Side-chain replacements in a minibinder against the B30.2/SPRY domain of mouse TRIM14

The starting design is an 86-residue helical minibinder, set against the strands and loops of the B30.2/SPRY domain of mouse tripartite motif-containing protein 14 (TRIM14). All structures and binding changes described here are computed from a model of each variant's interface, not measured.

Target sequence: ALLKTSPSPERALFLKYARTPTLDPDTMHARLRLSPDGLTVRCSLLGRLGPRPAPRFDALRQVLGRDGFAAGRHYWEVDVQEAGVGWWVGAAYPSLRRRGASAAARLGCNRESWCVKRYDLEYWAFHDGQRSRLRPRRDPHRLGVFLDYEAGILAFYDVAGGMSHLHTFHAAFQEPLYPALRLWEGPISIPRLP

Starting binder sequence: MMTKKEALKQLMKLAVAEGLAEMKLENAQDNGSSSEEISKLTSEFLSAVKAFDAFVEEVEEMGYTGFEEEVGKEGTLKALKEYANQ

A model of the two together, with the target as the first chain:
């Protein structure tokens, strides 16, 4: 069914800071394919190497947003309804390691990245080896991500669950933050916001 | 030589192996396993990825197409099921 109602009062407040970030194919793992508009990523087992300009993730199926945020407040959403059993949604510094599958390259497992993830039928928030088990009432299918750079806040919400809060990270951000995704199957989409 | 049915079966086997290796590594990282164990599991995961990718190239050289997304999804689900039964 097509959703045609106004956003909830809570979501409307975040939509003041709405962004529709596109994903950067120059960073994405070779198994990933990106839609022409840059907003939908999926895994393809017949992946081809894309352009070879900047370092790309060479082991983990990860991708970064094209534009980073270095100041102000920003809000974007990520649809994970069709992503399958493994998805990671978050943000990363450009200094995040691109090579290998060690903790230094894994989204959320280092000082350079933060994520909310679902795998093995569980939901977690990860940053720098710290883990918080999340217990959403229903499987989230659209996540809201809010960044307040100066306040050091990166927060996650279940959009379809009335913007219920999932997790907040606090940090003194040192680099621009780029939207970041990791996926087993996909697709994962960034919906267009008004 | 190898039939399309045989290629599909082998692709599924390799996809499951890759998924199992990835889950073991993911859980070891999540649970703070030793750096030696994580290094071992990382090597096993990367080896499984290489084996799958190499076989996909063979399948493409044989001219077979059209089953790669299904193999990926089923392989992931089977790996989850096998891991959960450990």
């Amino acid at each position: 069914a097509l959703l045609k109602t106004s956003p909830s009062p809570e979501r409307a407040l975040f939509l003041k800071y709405a962004r529709t970030p596109t994903l950067d194919p120059d960073t994405m793992h070779a198994r990933l394919r990106l839609s022409p508009d840059g907003l939908t990523v999926r895994c393809s087992l017949l992946g081809r190497l894309g352009p070879r300009p900047a370092p790309r993730f060479d082991a983990l199926r990860q991708v970064l947003g094209r534009d980073g945020f270095a100041a102000g407040r920003h809000y974007w959403e990520v649809d994970v309804q069709e992503a399958g059993v493994g998805w990671w949604v978050g943000a990363a510094y450009p200094s995040l390691r691109r090579r290998g599958a060690s903790a230094a390259a894994r989204l959320g497992c280092n000082r350079e990245s933060w994520c909310v993830k679902r795998y093995d039928l569980e939901y977690w928030a990860f940053h720098d080896g710290q883990r918080s088990r999340l217990r959403p009432r229903r499987d989230p299918h659209r996540l809201g991500v809010f960044l307040d750079y100066e306040a050091g806040i990166l927060a996650f919400y279940d959009v379809a669950g009335g913007m219920s809060h999932l997790h907040t990270f606090h940090a003194a951000f040192q680099e621009p933050l780029y939207p970041a995704l990791r996926l087993w199957e996909g697709p994962i989409s960034i919906p267009r916001l008004p | 030589m190898m039939t399309k049915k045989e290629a599909l079966k082998q692709l599924m086997k390799l996809a499951v192996a890759e998924g199992l290796a990835e889950m073991k590594l993911e859980n070891a990282q999540d649970n703070g396993s030793s750096s030696e164990e994580i290094s071992k599991l990382t090597s096993e995961f990367l080896s499984a990825v290489k084996a799958f990718d190499a076989f996909v190239e063979e399948v493409e050289e044989m001219g077979y197409t059209g089953f790669e997304e299904e193999v990926g999804k089923e392989g992931t689900l089977k790996a989850l099921k096998e891991y959960a039964n450990q």

The binder's first helix presents acidic side chains to a basic surface: E18 pairs with target R31, E22 with target R61 and R182, E26 with target R106, K117 and R182, and D30 with target K117. On the second helix, F45 rests on target A101 and F52 on target R31, while the third helix brings E68 to target L46 and L80 to target V85. Each trial alters the baseline, the best design up to that point.

Relative to the starting baseline, F45L seems to leave predicted complex formation unaffected. The phenylalanine lies against target A101, whereas leucine only grazes it and target R106, and binder Q29 gains a hydrogen bond to that arginine. The ring appears dispensable, but the replacement offers no advantage and is not kept.

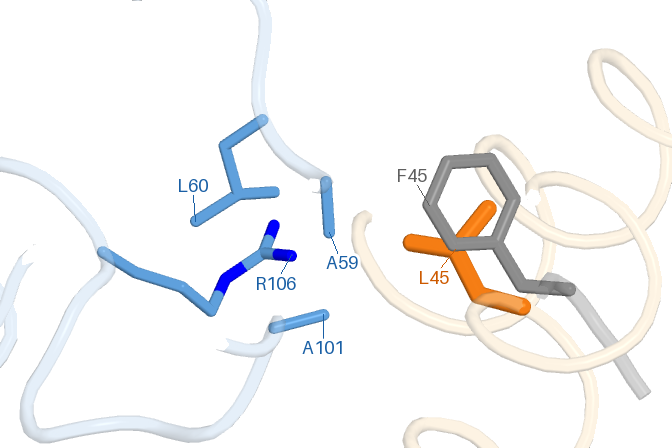
F45L is shown with the old side chain in gray, the new one in orange, and target A59, L60, A101 and R106 in blue. Here and below, any dashes link polar atoms that lie close in one sampled model; the description keeps to bonds found in a majority of the models.

The model estimates that E26R+Q29E greatly diminishes binding. In the baseline, E26 sits against target W88 and Y119 amid its basic partners, and Q29 leans on target R106. The variant cannot be placed reliably and is dropped. A positive charge among positive charges is a plausible cause, although the two replacements are not separated.

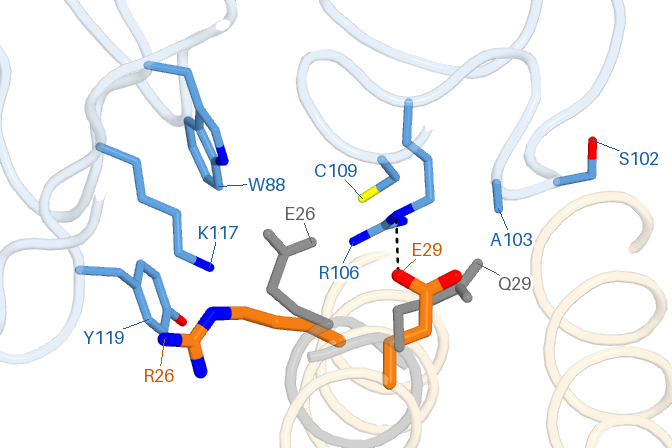
E26R+Q29E is shown with target residues including W88, R106, K117 and Y119.

With E60Y+L80Q, the binder is predicted to hold the target more tightly. Neither residue at position 60 makes a lasting target contact, and Q80 rests on target V85 as the leucine does. New hydrogen bonds appear elsewhere, from the binder's M23 backbone to target Y119 and from binder N31 to target R131. The local contacts do not explain the gain or single out either replacement, and both enter the baseline.

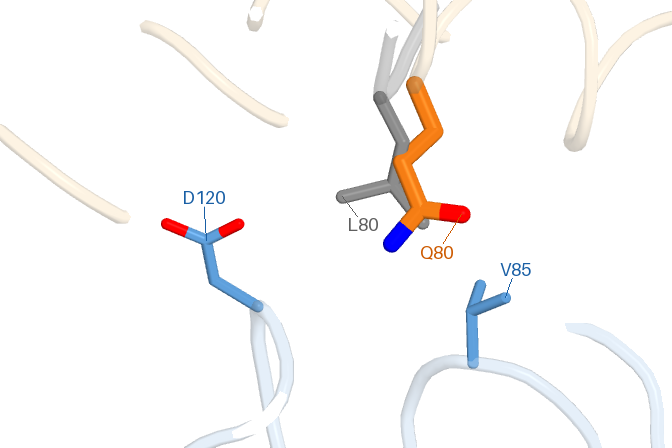
L80Q is shown with target V85 and D120.

E26D is expected to leave binding as it is. Aspartate, shorter by a methylene group, keeps the salt bridges to target R106 and R182 and the contact with target Y119, but loses target K117 and W88. Preserving the charge appears sufficient in this background, and the baseline retains glutamate.

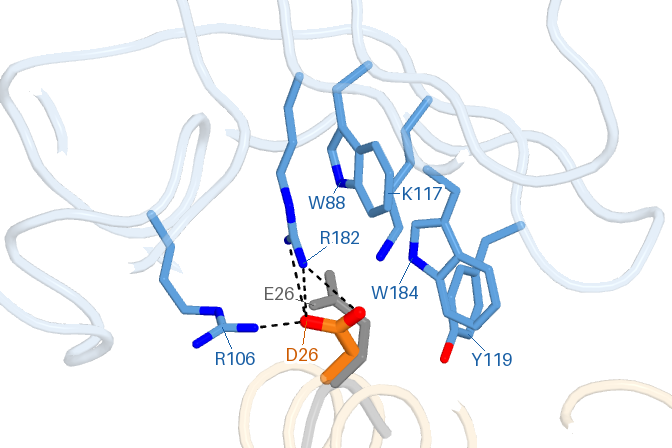
E26D is shown with target W88, R106, K117, Y119, R182 and W184.

If F52L is tested, it is predicted to come out far ahead of the baseline. Phenylalanine presses against target R31 and L45, which leucine merely brushes. Meanwhile, binder V56 settles on target L45, Y60 hydrogen-bonds to the backbone of target L46, and E26 reaches target W184, although N27 loses its hold on target Y119. The smaller side chain may let the second helix seat better against the target loop. F52L is carried forward.

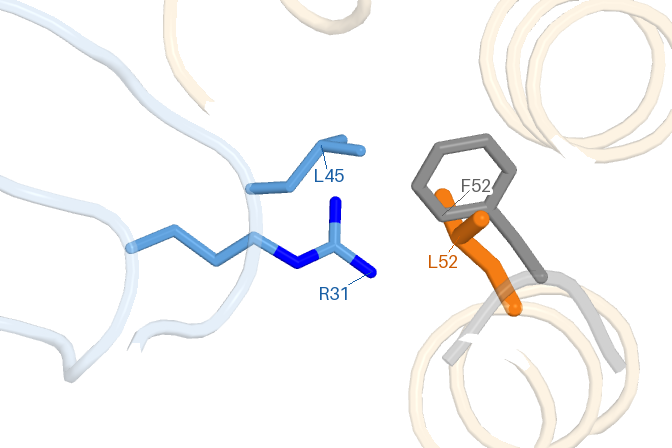
F52L is shown with target R31 and L45.

Compared with this new baseline, E18L+D53S seems to strongly disfavor the modelled complex. Both original residues form salt bridges with target R31, and D53 also touches target L46. The variant has no dependable binding mode and is set aside. Leaving R31 without these acidic partners probably matters, but this trial cannot apportion the loss.

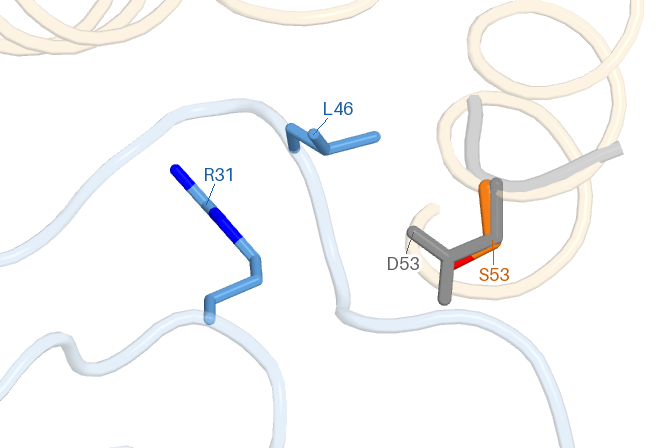
D53S is shown with target R31 and L46.

By the model's estimate, E26F+L46A sharply reduces binding. The binder's own L46 only skims target A59 and A101, whereas E26 is surrounded by basic and aromatic target residues. Phenylalanine cannot supply its salt bridges, making E26F the likelier cause, though the paired change and the lack of a trustworthy structure leave this unproven. Neither replacement is kept.

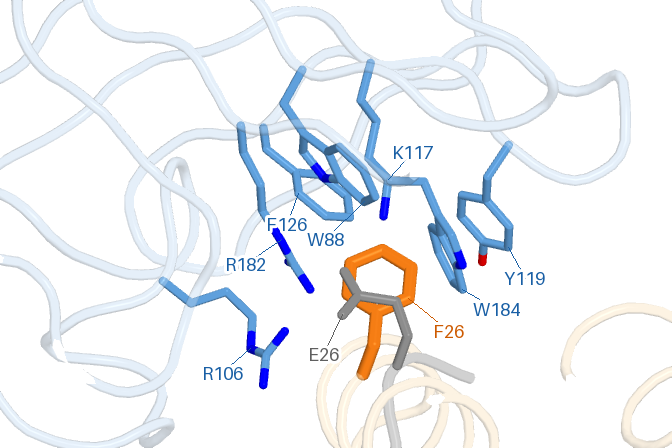
E26F is shown with target residues including W88, R106, K117, R182 and W184.

As for L25V+N31K, the computed result is looser binding. L25 lies along target R106 and N31 hydrogen-bonds to target R131, but their replacements hardly reach these arginines. Binder D30 also comes close to the like-charged target E122, and E22 loses its hydrogen bond to target W184. Reduced packing and a lysine beside an arginine could each contribute, and the baseline stands.

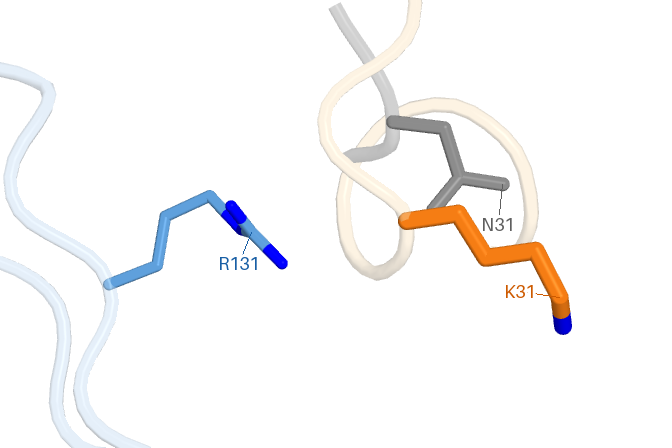
N31K is shown with target R131.

E22R is expected to weaken binding severely. Glutamate bridges to target R61 and R182 and hydrogen-bonds to target W184. Arginine still lies against the tryptophan, but gives up those polar interactions and puts its positive charge next to R61. Packing alone appears insufficient here, and E22 stays.

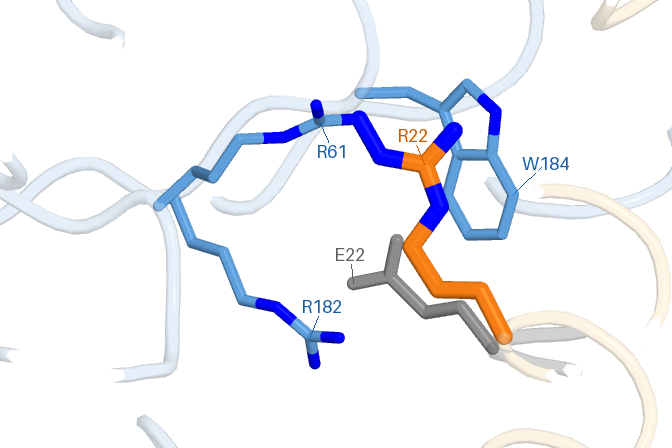
E22R is shown with target R61, R182 and W184.

Put to the test, L25K+E26R should, by prediction, fall far behind the baseline. It places cations where L25 touches target R106 and where E26 pairs with target R106, K117 and R182. No convincing complex emerges, and the pair is discarded. Both variants containing E26R behave alike, which is consistent with repulsion, though neither isolates it.

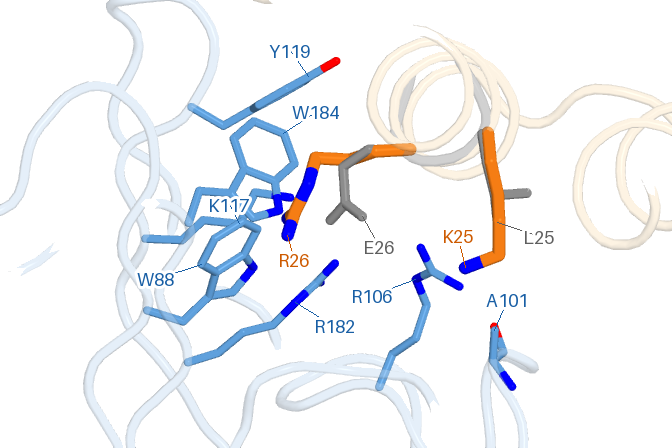
L25K+E26R, laid onto the earlier design's pose, is shown with target residues including A101, R106, K117 and R182.

Against the baseline, M23T+E69W appears to make complex formation much less favorable in the model. M23 rests on target W184 and bonds through its backbone to target Y119, while threonine scarcely meets either. W69 lies on target R42, giving up the packing and backbone hydrogen bond that E69 makes with target S44, and binder Y60 loses its bond to target L46. Either site could account for the decline, and neither change is retained.

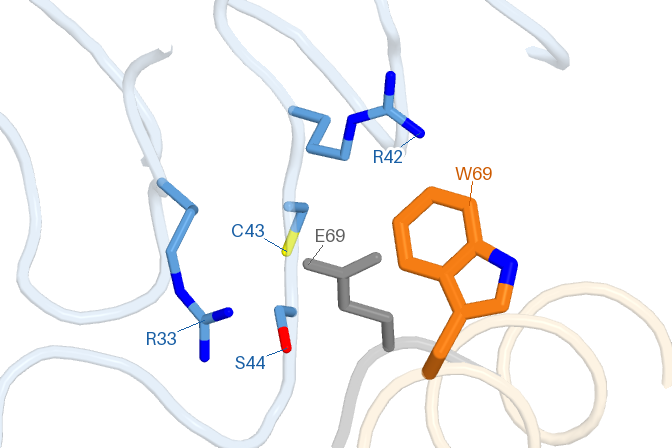
E69W is shown with target R33, R42, C43 and S44.

The model estimates that E26Y diminishes binding greatly. This replacement alone leaves the binder without a reliable position on the target. Although target W88, Y119 and W184 line the site, an aromatic ring seems unable to stand in for the carboxylate, whether through lost charge, added bulk or both. The baseline is unchanged.

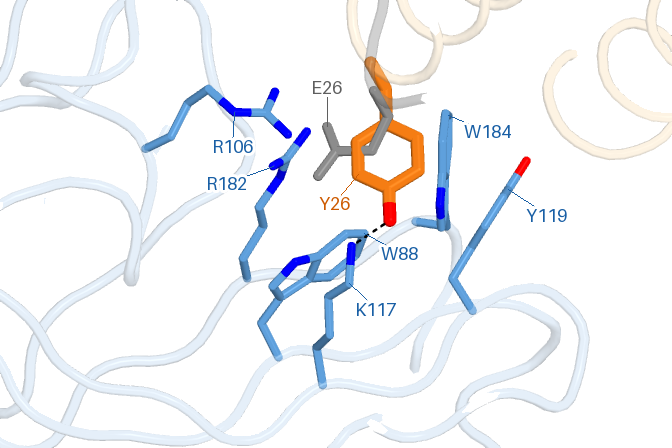
E26Y is shown with target W88, R106, K117, Y119, R182 and W184.

With E26D, now on the baseline containing L52, the binder is predicted to bind more loosely. Aspartate again pairs with target R106 and R182, but misses target K117 and the aromatic lining, this time including Y119. Binder E22 also loses packing against target W184. The value of glutamate's extra reach apparently depends on the rest of the interface, and E26 remains.

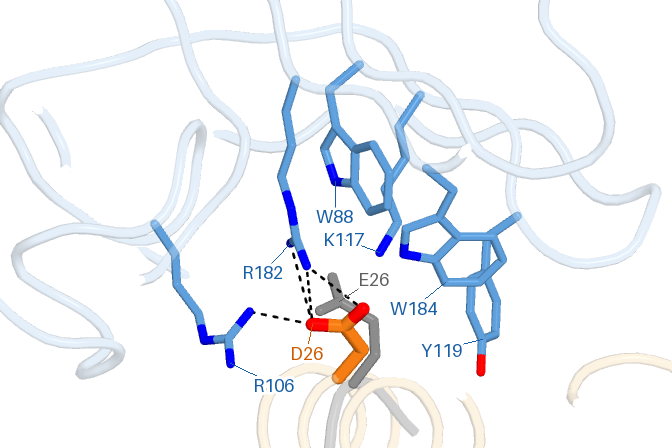
E26D is shown among target W88, R106, K117, Y119, R182 and W184.

E18L+E26D is expected to weaken binding by a large margin. D26 holds target R106, R182 and Y119, but L18 only grazes target R31, where glutamate forms a salt bridge. Since E26D alone costs less on the same baseline, the additional loss points to E18L, probably through that missing ion pair. The variant is dropped.

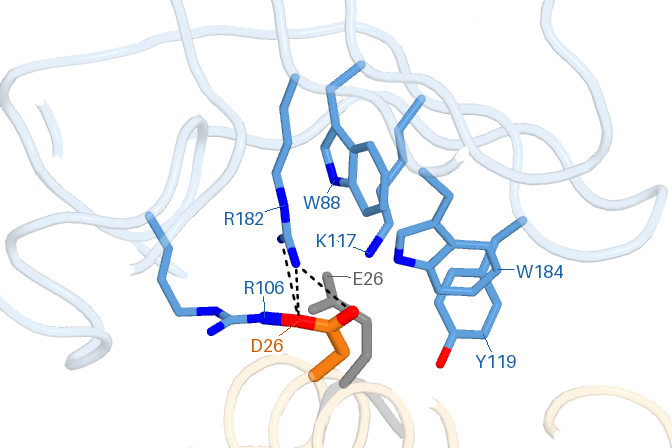
The E26D replacement of this pair is shown with target W88, R106, K117, Y119, R182 and W184.

If G72A is tested, the prediction is that it comes out ahead of the baseline. Glycine hardly reaches target L45, whereas the alanine methyl fits against target S44 and L45. Binder E69 gains contact with target R42, though backbone hydrogen bonds from M23, E68 and E69 disappear. Alanine may both fill a small gap and steady the third helix, and it joins the baseline.

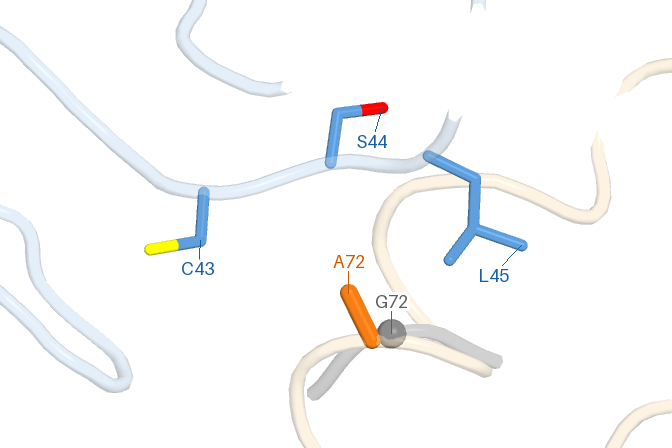
G72A is shown with target C43, S44 and L45.

Relative to that baseline, Y60H seems to make no difference to computed complex formation. Histidine keeps the packing against target G47 and R48 but lacks tyrosine's hydrogen bond to the target L46 backbone. The backbone bonds from binder M23 and E68 return and may compensate. Tyrosine is retained.

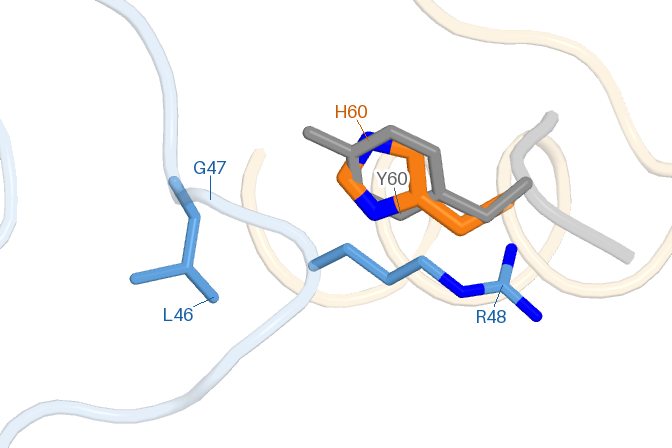
Y60H is shown with target L46, G47 and R48.

The model estimates that D53P cuts binding substantially. Aspartate pairs with target R31 and rests on target L46, while proline makes only glancing contacts, and binder Y60 loses its hold on target L46 and G47. Proline both removes the charge and tends to distort helices, so either effect may be responsible. It is not kept.

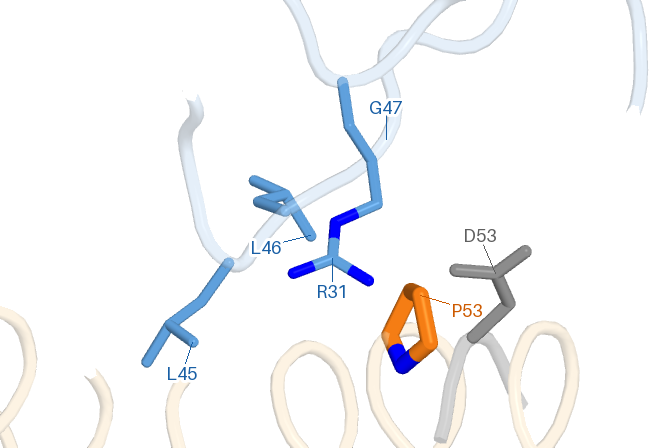
D53P is shown with target R31, L45, L46 and G47.

The best design overall carries F52L+E60Y+G72A+L80Q. Its interface is modelled with confidence, and its predicted binding is far better than that of the start.

Final binder sequence: MMTKKEALKQLMKLAVAEGLAEMKLENAQDNGSSSEEISKLTSEFLSAVKALDAFVEEVYEMGYTGFEEEVAKEGTLKAQKEYANQ

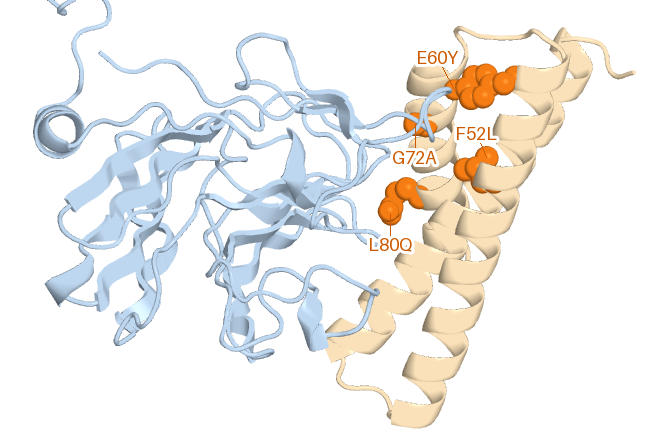
The whole final complex is shown with the target in pale blue, the binder in pale orange, and side chains that differ from the start as orange spheres.

Against this target, the predictions favor an acidic binder face: glutamate at 22 for target R61 and R182, glutamate at 26 for target R106, K117 and R182, and acids at 18 and 53 for target R31. Around the target loop from S44 to R48, they favor modest nonpolar side chains, with leucine over phenylalanine at binder position 52 and alanine over glycine at 72. Tyrosine and histidine serve about equally at binder position 60, as do phenylalanine and leucine at 45. The predictions disfavor variants with arginine at 22 or 26, an aromatic ring at 26, leucine at 18 or proline at 53, while aspartate at 26 is at best neutral.